# Substitutions in a minibinder against an Enterococcus DarT domain

The target was a DarT domain-containing protein from Enterococcus, and the sequence used may represent a single domain. Its site combined helices and loops bearing aromatic, aliphatic and charged side chains. The 93-residue starting minibinder met this surface with helices 2, 3 and 5.

Target sequence: MTKNKLFHLTDKSNINSIRKHGLVGVKKAKDLLRRETGTDHTLFNQQTYSILNTYGWKGYDLRCATFMFEEDSCLGYELLQLMNDDPYILEIEIDRLNKDKLFVFNTEIASHLLNYSKQDQHRLAKFYWNTAIPYNTYVQNKDKVNDAFQLGNIMYQAEYVYFGEISPKYIKNYERGKKYDSGRY

Starting binder: MKKLREYLKGPGLSSARKKILLAFLSALLQAALLGDPEQYARIAQELYEFAEEMGDDELREIVEEIIDSLPSASEEEIEEMFEELEEMFEEVE

Computed backbone of the complex, before any changes:
């Protein structure tokens, strides 16, 4: 069985709450909302994810989900460059998660959603959910999907989304994220 | 892919919608590589609906041809199609 390490990016201001309560989603963690105004979807852009939720699966709320990325991924690097000054990277024990609630989404759709007309936004929002891949399906077929294929697909970037709360017991390795200096390459 | 490239040079879709079409087709190729027939069907349905909303019979025919031929394509053929879609995407602008 191939095991991927998955990581969650958060701000230092949330660490005490996460150590105590785990990852409970932005809707419950109101402090996170104050720090996400006008930022990327990893910092949970309220406008973008409100639109996406309109077309989502019944009972699945992106505001209650945890967003994760692979070790050394382009997504992880990009997210670190957009964070406030005190990013933390948390490793998640994915073997402990309910895999029926873990999916791979194309975050490129979310990242660019607001650049489109409202009519096209609705098409893209439906598409975001319709192209989601269950985690087990993705990992069972990972040999067919490689980094070059995903990077060569200029409209695809995988992001892992868990629709449930994550106990503090399943959160490993609270590490400071390292931002590159102002010469972002 | 020849018909698609020629179609995209025409005025049938805005630049934004050309990019949406290419993103949908790229996702269809990915579903074919993963061997997920349920996801393939969902993406194909979105492509049909897109073409229907545009009211464009030429687009519908192009989309239909790709959807019908792709399940029999080899992984190598699908990889070549990804490269072609990337080229087309860069030409939109």
């Amino acid at each position: 069985m191939t095991k991927n390490k998955l990581f969650h990016l958060t701000d230092k201001s949330n660490i005490n709450s996460i150590r105590k309560h785990g990852l409970v989603g932005v809707k419950k963690a109101k402090d996170l909302l104050r720090r996400e105004t006008g930022t990327d979807h990893t910092l949970f852009n309220q406008q973008t994810y409100s639109i996406l939720n309109t077309y989502g699966w019944k009972g699945y709320d992106l505001r209650c989900a945890t967003f994760m990325f692979e070790e050394d991924s382009c997504l992880g690097y990009e997210l670190l460059q957009l964070m406030n000054d005190d990013p933390y990277i948390l490793e998640i024990e994915i073997d402990r998660l309910n895999k029926d609630k873990l999916f791979v989404f194309n975050t490129e759709i979310a990242s660019h959603l607001l650049n489109y007309s409202k009519q096209d936004q609705h098409r893209l929002a439906k598409f975001y959910w319709n192209t989601a891949i269950p985690y087990n399906t993705y990992v069972q077929n990972k040999d067919k999907v490689n980094d070059a294929f995903q990077l060569g697909n200029i409209m695809y970037q995988a992001e892992y989304v868990y629709f449930g709360e994550i106990s503090p017991k399943y959160i490993k390795n609270y590490e400071r994220g390292k931002k590159y200096d102002s010469g972002r390459y | 892919m020849k018909k698609l490239r020629e179609y995209l040079k025409g005025p049938g879709l805005s630049s934004a919608r050309k990019k949406i079409l290419l993103a949908f087709l790229s996702a269809l190729l990915q579903a074919a590589l993963l061997g997920d027939p349920e996801q393939y069907a969902r993406i194909a349905q979105e492509l049909y609906e897109f073409a229907e909303e545009m009211g464009d019979d030429e687009l519908r025919e192009i989309v239909e041809e790709i959807i019908d031929s792709l399940p029999s394509a080899s992984e190598e053929e699908i990889e070549e199609m990804f490269e072609e879609l990337e080229e087309m995407f860069e030409e939109v602008e």

All structures and outcomes below were predicted rather than measured, and real binding may differ. Each design was made from, and compared with, the best design so far. Residues numbered above 100 belong to the target, and all others to the binder.

## 1. Phe24Ile

Phe24, in helix 2, lay against the target's Phe127. With isoleucine there, the modelled interface deteriorated. Ile24 still reached Phe127, but Gln39 lost its packing against Thr131. A smaller, branched side chain probably matched the aromatic partner less well.

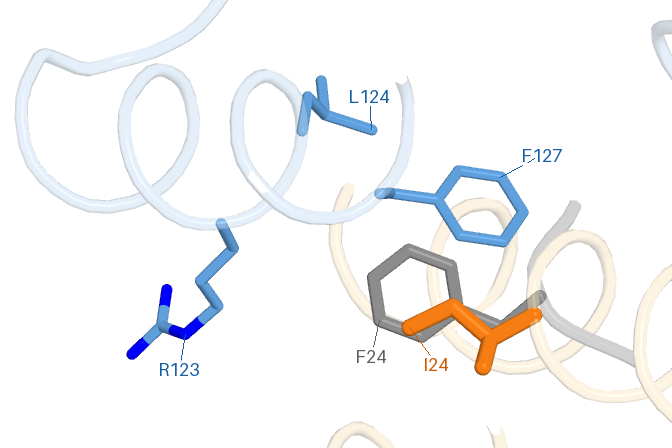
Phe24Ile beside Arg123, Leu124 and Phe127, with the old side chain in gray, the new one in orange and target residues in blue. Here and below, any dashes link polar atoms that lie close in one sampled model; the text follows the consensus of the predictions, so the two can differ.

## 2. Ala23Met

Ala23, also in helix 2, touched the target's Met155. Methionine improved the modelled interface greatly and was carried forward. Met23 reached Ile109 as well as Met155, while Ser26 gained contact with Met155 and Glu90 with Ile154. The long, flexible side chain likely filled hydrophobic space that alanine left empty.

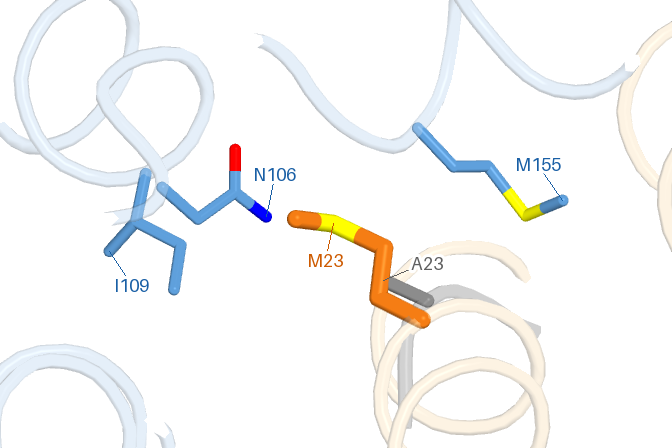
Ala23Met with the target's Asn106, Ile109 and Met155.

## 3. Ala16Val

Ala16 of helix 2 rested against the target's Tyr116. The modelled interface deteriorated on substitution with valine. The Tyr116 contact remained, so the contacts offered no explanation, although valine's lower helix propensity may have contributed.

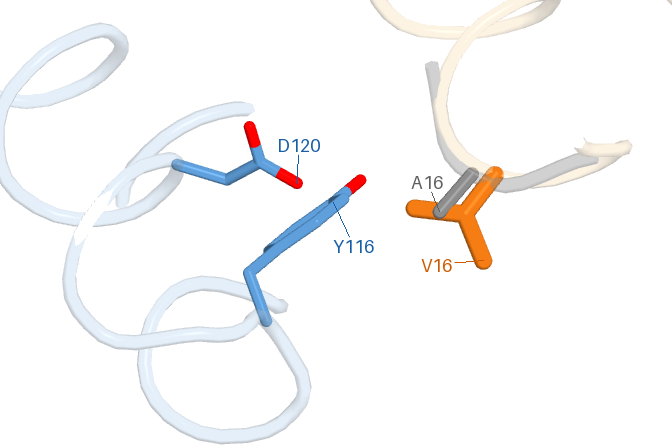
Ala16Val near the target's Tyr116 and Asp120.

## 4. Ile43Ala/Leu85Arg

Ile43 in helix 3 contacted Phe127 and Thr131, whereas Leu85 in helix 5 only grazed Met155. Together, the substitutions caused a large deterioration of the modelled interface. Ala43 made no steady target contact, Arg85 merely brushed Phe149, and hydrogen bonds from Arg17 to Gln119 and from Gln39 to the Ala132 backbone disappeared. Either lost packing or a charge beside hydrophobic residues could have been responsible.

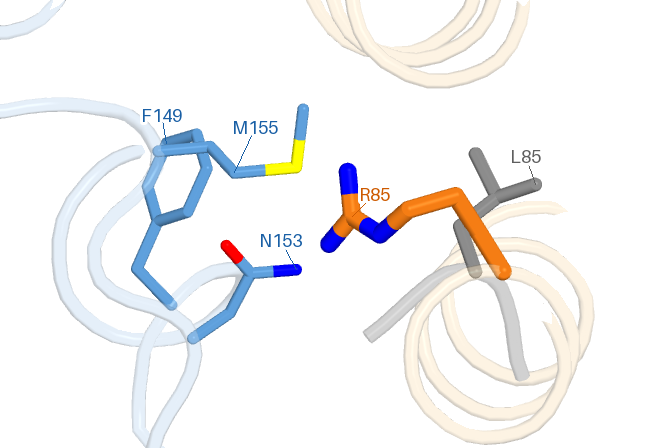
Leu85Arg with the target's Phe149, Asn153 and Met155.

## 5. Phe24Leu

In the best design so far, Phe24 touched both Arg123 and Phe127. Leucine made the modelled interface deteriorate. Leu24 kept only Phe127, and Ala27 lost contact with that ring, although Glu46 gained it. As with isoleucine, an aliphatic group seemed a poor replacement for the broad aromatic face.

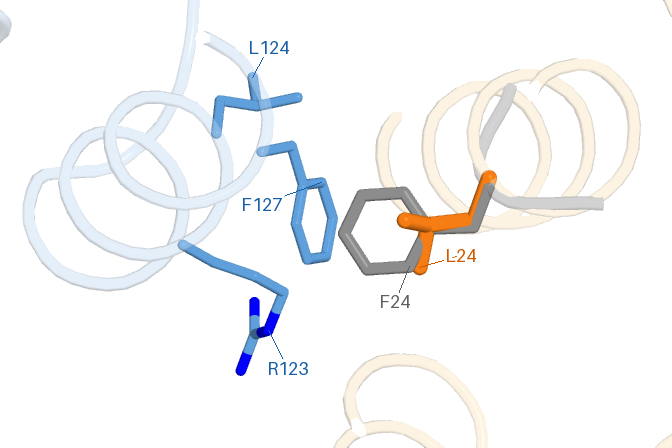
Phe24Leu among the target's Arg123, Leu124 and Phe127.

## 6. Arg17Tyr

Arg17 of helix 2 formed a salt bridge with Asp120 and a hydrogen bond with Gln119, despite lying near the like-charged Arg123. With tyrosine, the modelled interface deteriorated sharply. Tyr17 held no steady contact, and Ile20 lost Leu124. The neutral ring presumably could not replace arginine's charge and flexible reach.

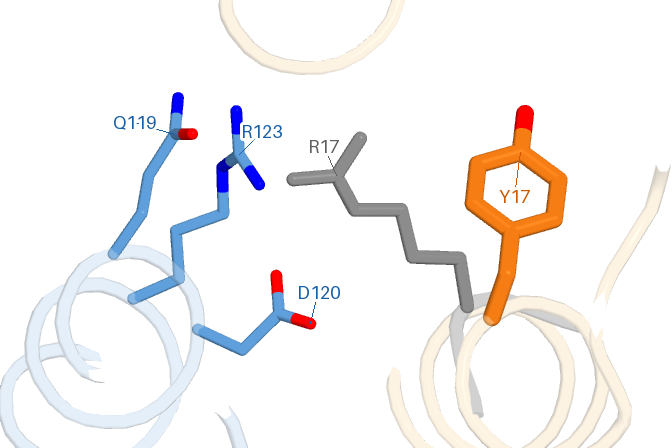
Arg17Tyr with the target's Gln119, Asp120 and Arg123.

## 7. Arg17Thr/Phe82Val

This design replaced both Arg17, the partner of Gln119 and Asp120, and Phe82, which lay against Ala148 and Phe149 from helix 5. A large deterioration of the modelled interface followed. Thr17 only skimmed Asp120 and Arg123, Val82 retained just Ala148, and Met23 lost Met155. Both shorter side chains gave up interactions, and this design alone could not separate their effects.

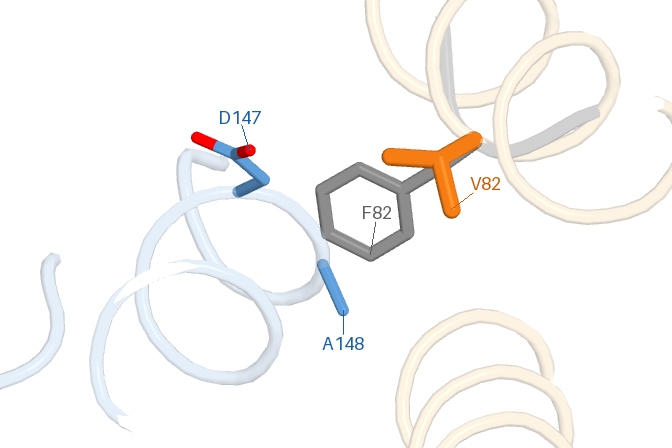
Phe82Val near the target's Asp147 and Ala148, with the old binder laid onto the new pose.

## 8. Glu46Gln/Glu79Tyr

Glu46 in helix 3 formed a salt bridge with Lys126 and a hydrogen bond with Asn130, while Glu79 in helix 5 had no steady target contact. The modelled interface improved, and both substitutions were kept.

Gln46 gave up the salt bridge but still touched Lys126 and bonded to Asn130, adding contact with Phe127 and a hydrogen bond to the Arg123 backbone. Tyr79 settled against Asp147 and Ala148. An amide can donate hydrogen bonds that a carboxylate cannot, and removing negative charge near Asp147 may also have helped. Neither substitution was tested alone.

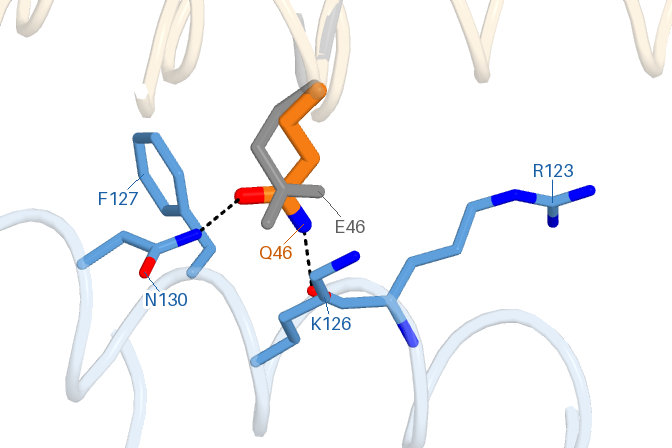
Glu46Gln with the target's Arg123, Lys126, Phe127 and Asn130.

## 9. Tyr79Leu

The newly introduced Tyr79 contacted Asp147 and Ala148. Leucine left the modelled interface essentially unchanged, and tyrosine was retained. Leu79 touched only Ala148, suggesting that neither the ring nor its contact with Asp147 was essential.

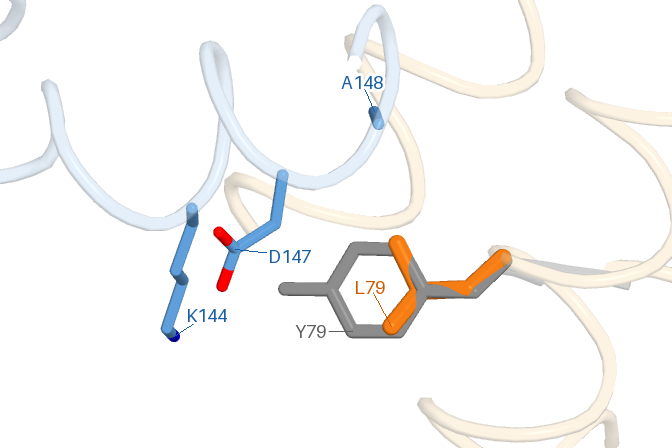
Tyr79Leu near the target's Lys144, Asp147 and Ala148.

## 10. Phe24Leu/Leu34Ala

Phe24 lay against Phe127, and Leu34, further along helix 2, against Ile133 and Asn141. When both were replaced, the modelled interface deteriorated markedly. Leu24 kept Phe127, but Ala34 no longer reached Ile133. Phe24Leu alone had been unfavorable in an earlier background, and the lost hydrophobic contact at position 34 plausibly added to that cost.

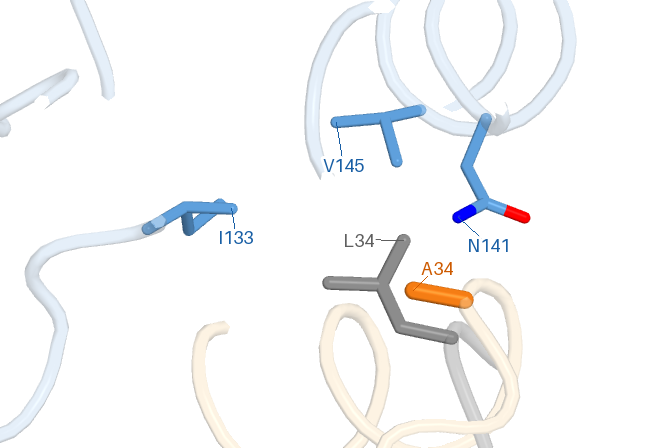
Leu34Ala with the target's Ile133, Asn141 and Val145.

## 11. Phe89Trp

Phe89 in helix 5 covered the target's loop residues Ile154 and Met155. Tryptophan made no appreciable difference to the modelled interface and was not carried forward. Trp89 had the same partners, while Glu86 gained contact with Gly152 and Asn153. The loop apparently accommodated either ring.

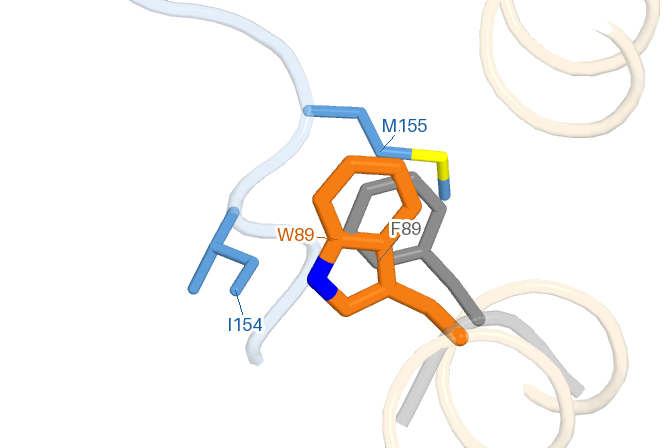
Phe89Trp beside the target's Ile154 and Met155.

## 12. Glu49Arg/Glu75Asn

Glu49 in helix 3 and Glu75 in helix 5 formed salt bridges with Lys126 and Lys144, respectively. The modelled interface deteriorated severely. The binder could not be placed reliably, so no new contacts could be assigned. Removing both acids, and putting a positive charge opposite Lys126, probably spoiled the electrostatic match, though the individual contributions remained unknown.

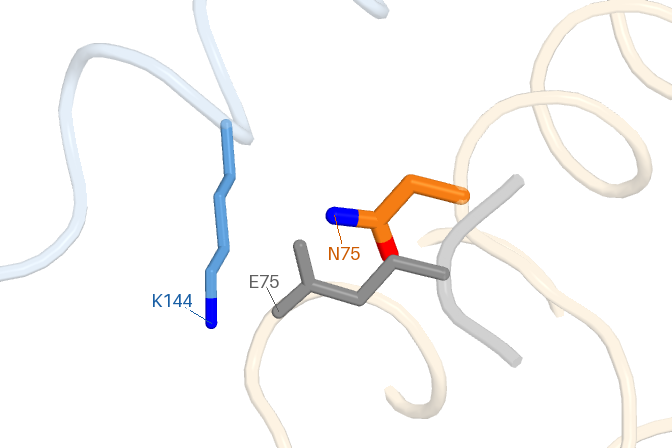
Glu75Asn with the target's Lys144.

## 13. Arg17Thr

Here only Arg17 was replaced, with its bonds to Gln119 and Asp120 intact beforehand. Threonine produced a deterioration of the modelled interface. Thr17 scarcely reached Asp120, and neighboring Ala16 lost Tyr116. Together with the tyrosine result, this suggested that arginine's polar interactions anchored this end of helix 2.

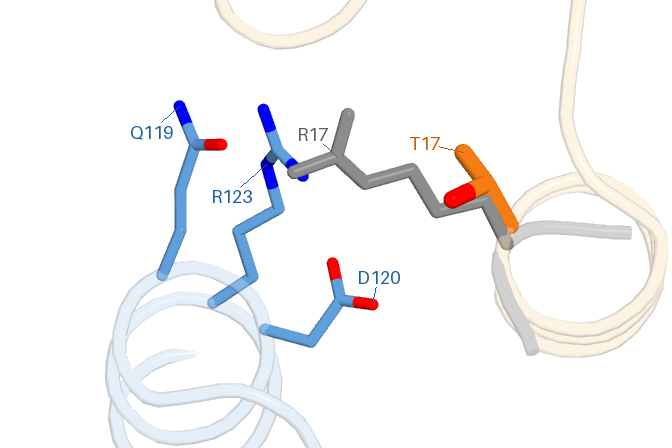
Arg17Thr near the target's Gln119, Asp120 and Arg123.

## 14. Phe82Tyr

Phe82 sat against the target's Ala148 and Phe149. Tyrosine improved the modelled interface, giving a new best design so far. Tyr82 kept both partners, Tyr79 and Glu83 gained contact with Leu151, and Ser26 shifted from Met155 to Ile154. No hydrogen bond from the added hydroxyl to the target was seen, so the benefit may have come from a small repositioning of helix 5.

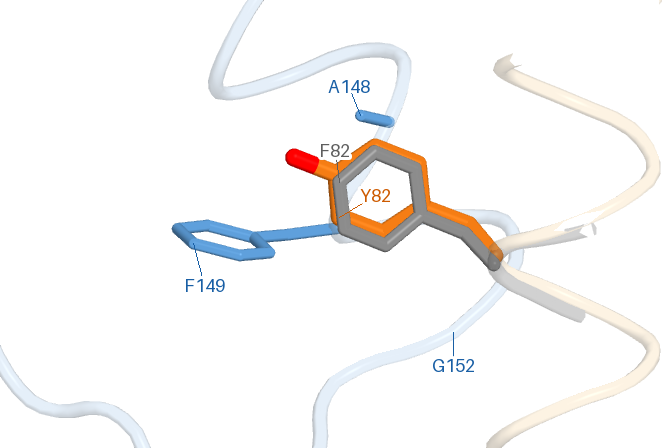
Phe82Tyr with the target's Ala148, Phe149 and Gly152.

## 15. Leu34Gln

Leu34 contacted the target's Ile133 and Asn141. With glutamine in its place, the modelled interface deteriorated. Gln34 touched Asn141 and Val145 but not Ile133, and the helix 5 contacts with Leu151 were lost. Alanine had also failed to reach Ile133, consistent with a preference for a sizeable nonpolar side chain.

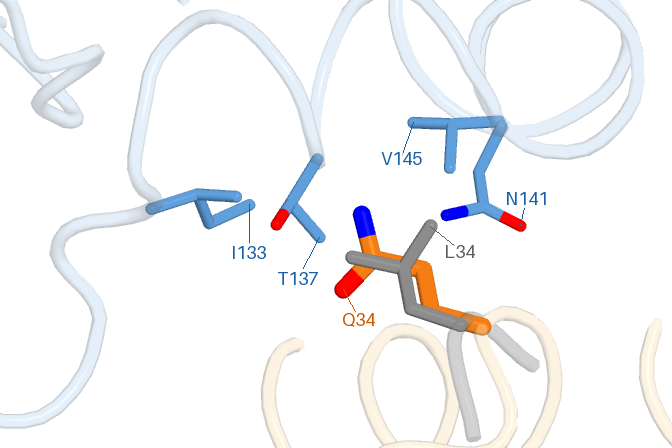
Leu34Gln among the target's Ile133, Thr137, Asn141 and Val145.

## 16. Ile20Val/Ala27Tyr

In helix 2, Ile20 contacted Tyr116, Asp120 and Leu124, and Ala27 touched Phe127. The pair of substitutions made the modelled interface deteriorate greatly. Val20 retained only a marginal contact with Tyr116. Tyr27 hydrogen-bonded to Asn106 and reached Phe127, Thr131, Phe149 and Tyr156, yet Met23 lost Met155 and Leu34 lost Ile133. The bulky ring may have displaced the helix, or the shortened residue 20 may have loosened it.

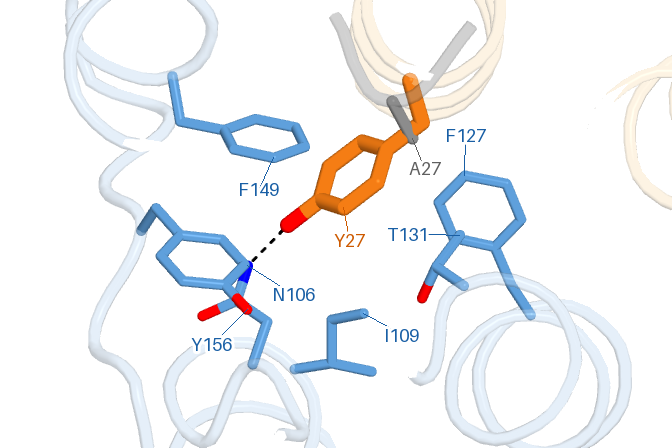
Ala27Tyr with the target's Asn106, Ile109, Phe127, Thr131, Phe149 and Tyr156.

## 17. Gln46Trp

Gln46 hydrogen-bonded to Asn130 and to the backbone of Arg123 and Phe127. Tryptophan led to a large deterioration of the modelled interface. Trp46 lay against Phe127 and Asn130 without those bonds, and the Glu49 salt bridge to Lys126 was lost. The rigid indole seemed unable to reproduce the amide's bonding pattern.

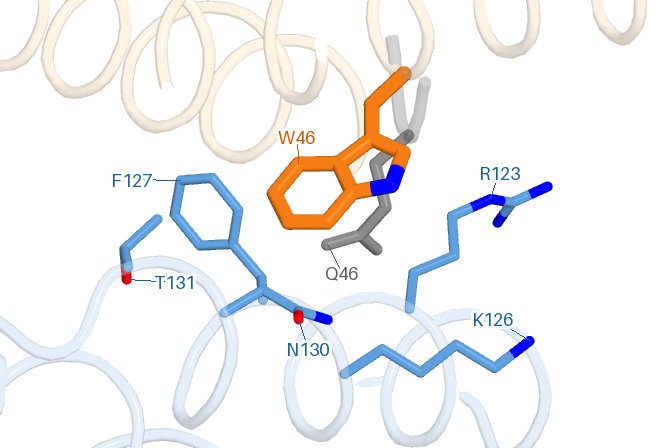
Gln46Trp with the target's Arg123, Lys126, Phe127, Asn130 and Thr131.

## What the predictions favored

The best design overall was design 14, carrying Ala23Met/Glu46Gln/Glu79Tyr/Phe82Tyr. Its interface was confidently modelled and greatly improved over the start.

Final binder: MKKLREYLKGPGLSSARKKILLMFLSALLQAALLGDPEQYARIAQQLYEFAEEMGDDELREIVEEIIDSLPSASEEEIYEMYEELEEMFEEVE

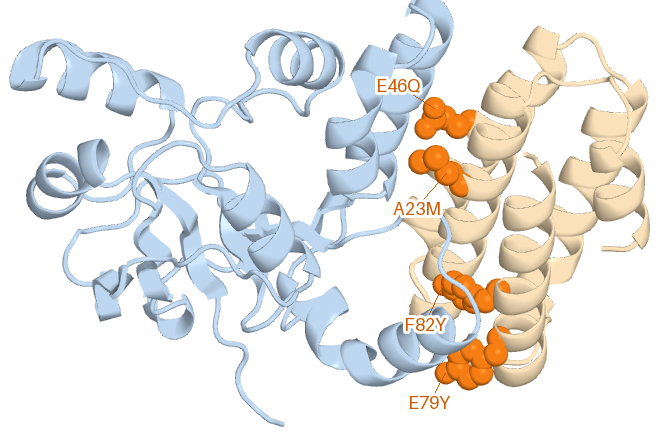
The final complex, with the target in pale blue, the binder in pale orange and side chains that differ from the start as orange spheres.

On helix 2, the predictions favored a long hydrophobic residue at 23 near Met155, phenylalanine at 24 against Phe127, and leucine at 34 against Ile133. Arginine at 17 supplied the partner for Asp120 and Gln119, and alanine suited position 16 better than valine. On helix 3, glutamine at 46 offered hydrogen bonds to Asn130 and the target backbone, although its benefit was seen only alongside Tyr79. On helix 5, tyrosine was preferred at 82, while position 79 accepted tyrosine or leucine and position 89 phenylalanine or tryptophan.

Paired substitutions gave less specific support for keeping Ile20, Ala27, Ile43, Leu85 and the acids at 49 and 75 that faced the target's lysines. The predictions argued against removing the charge at 17, replacing the ring at 24 with an aliphatic group, making 34 polar, or placing a bulky ring at 46.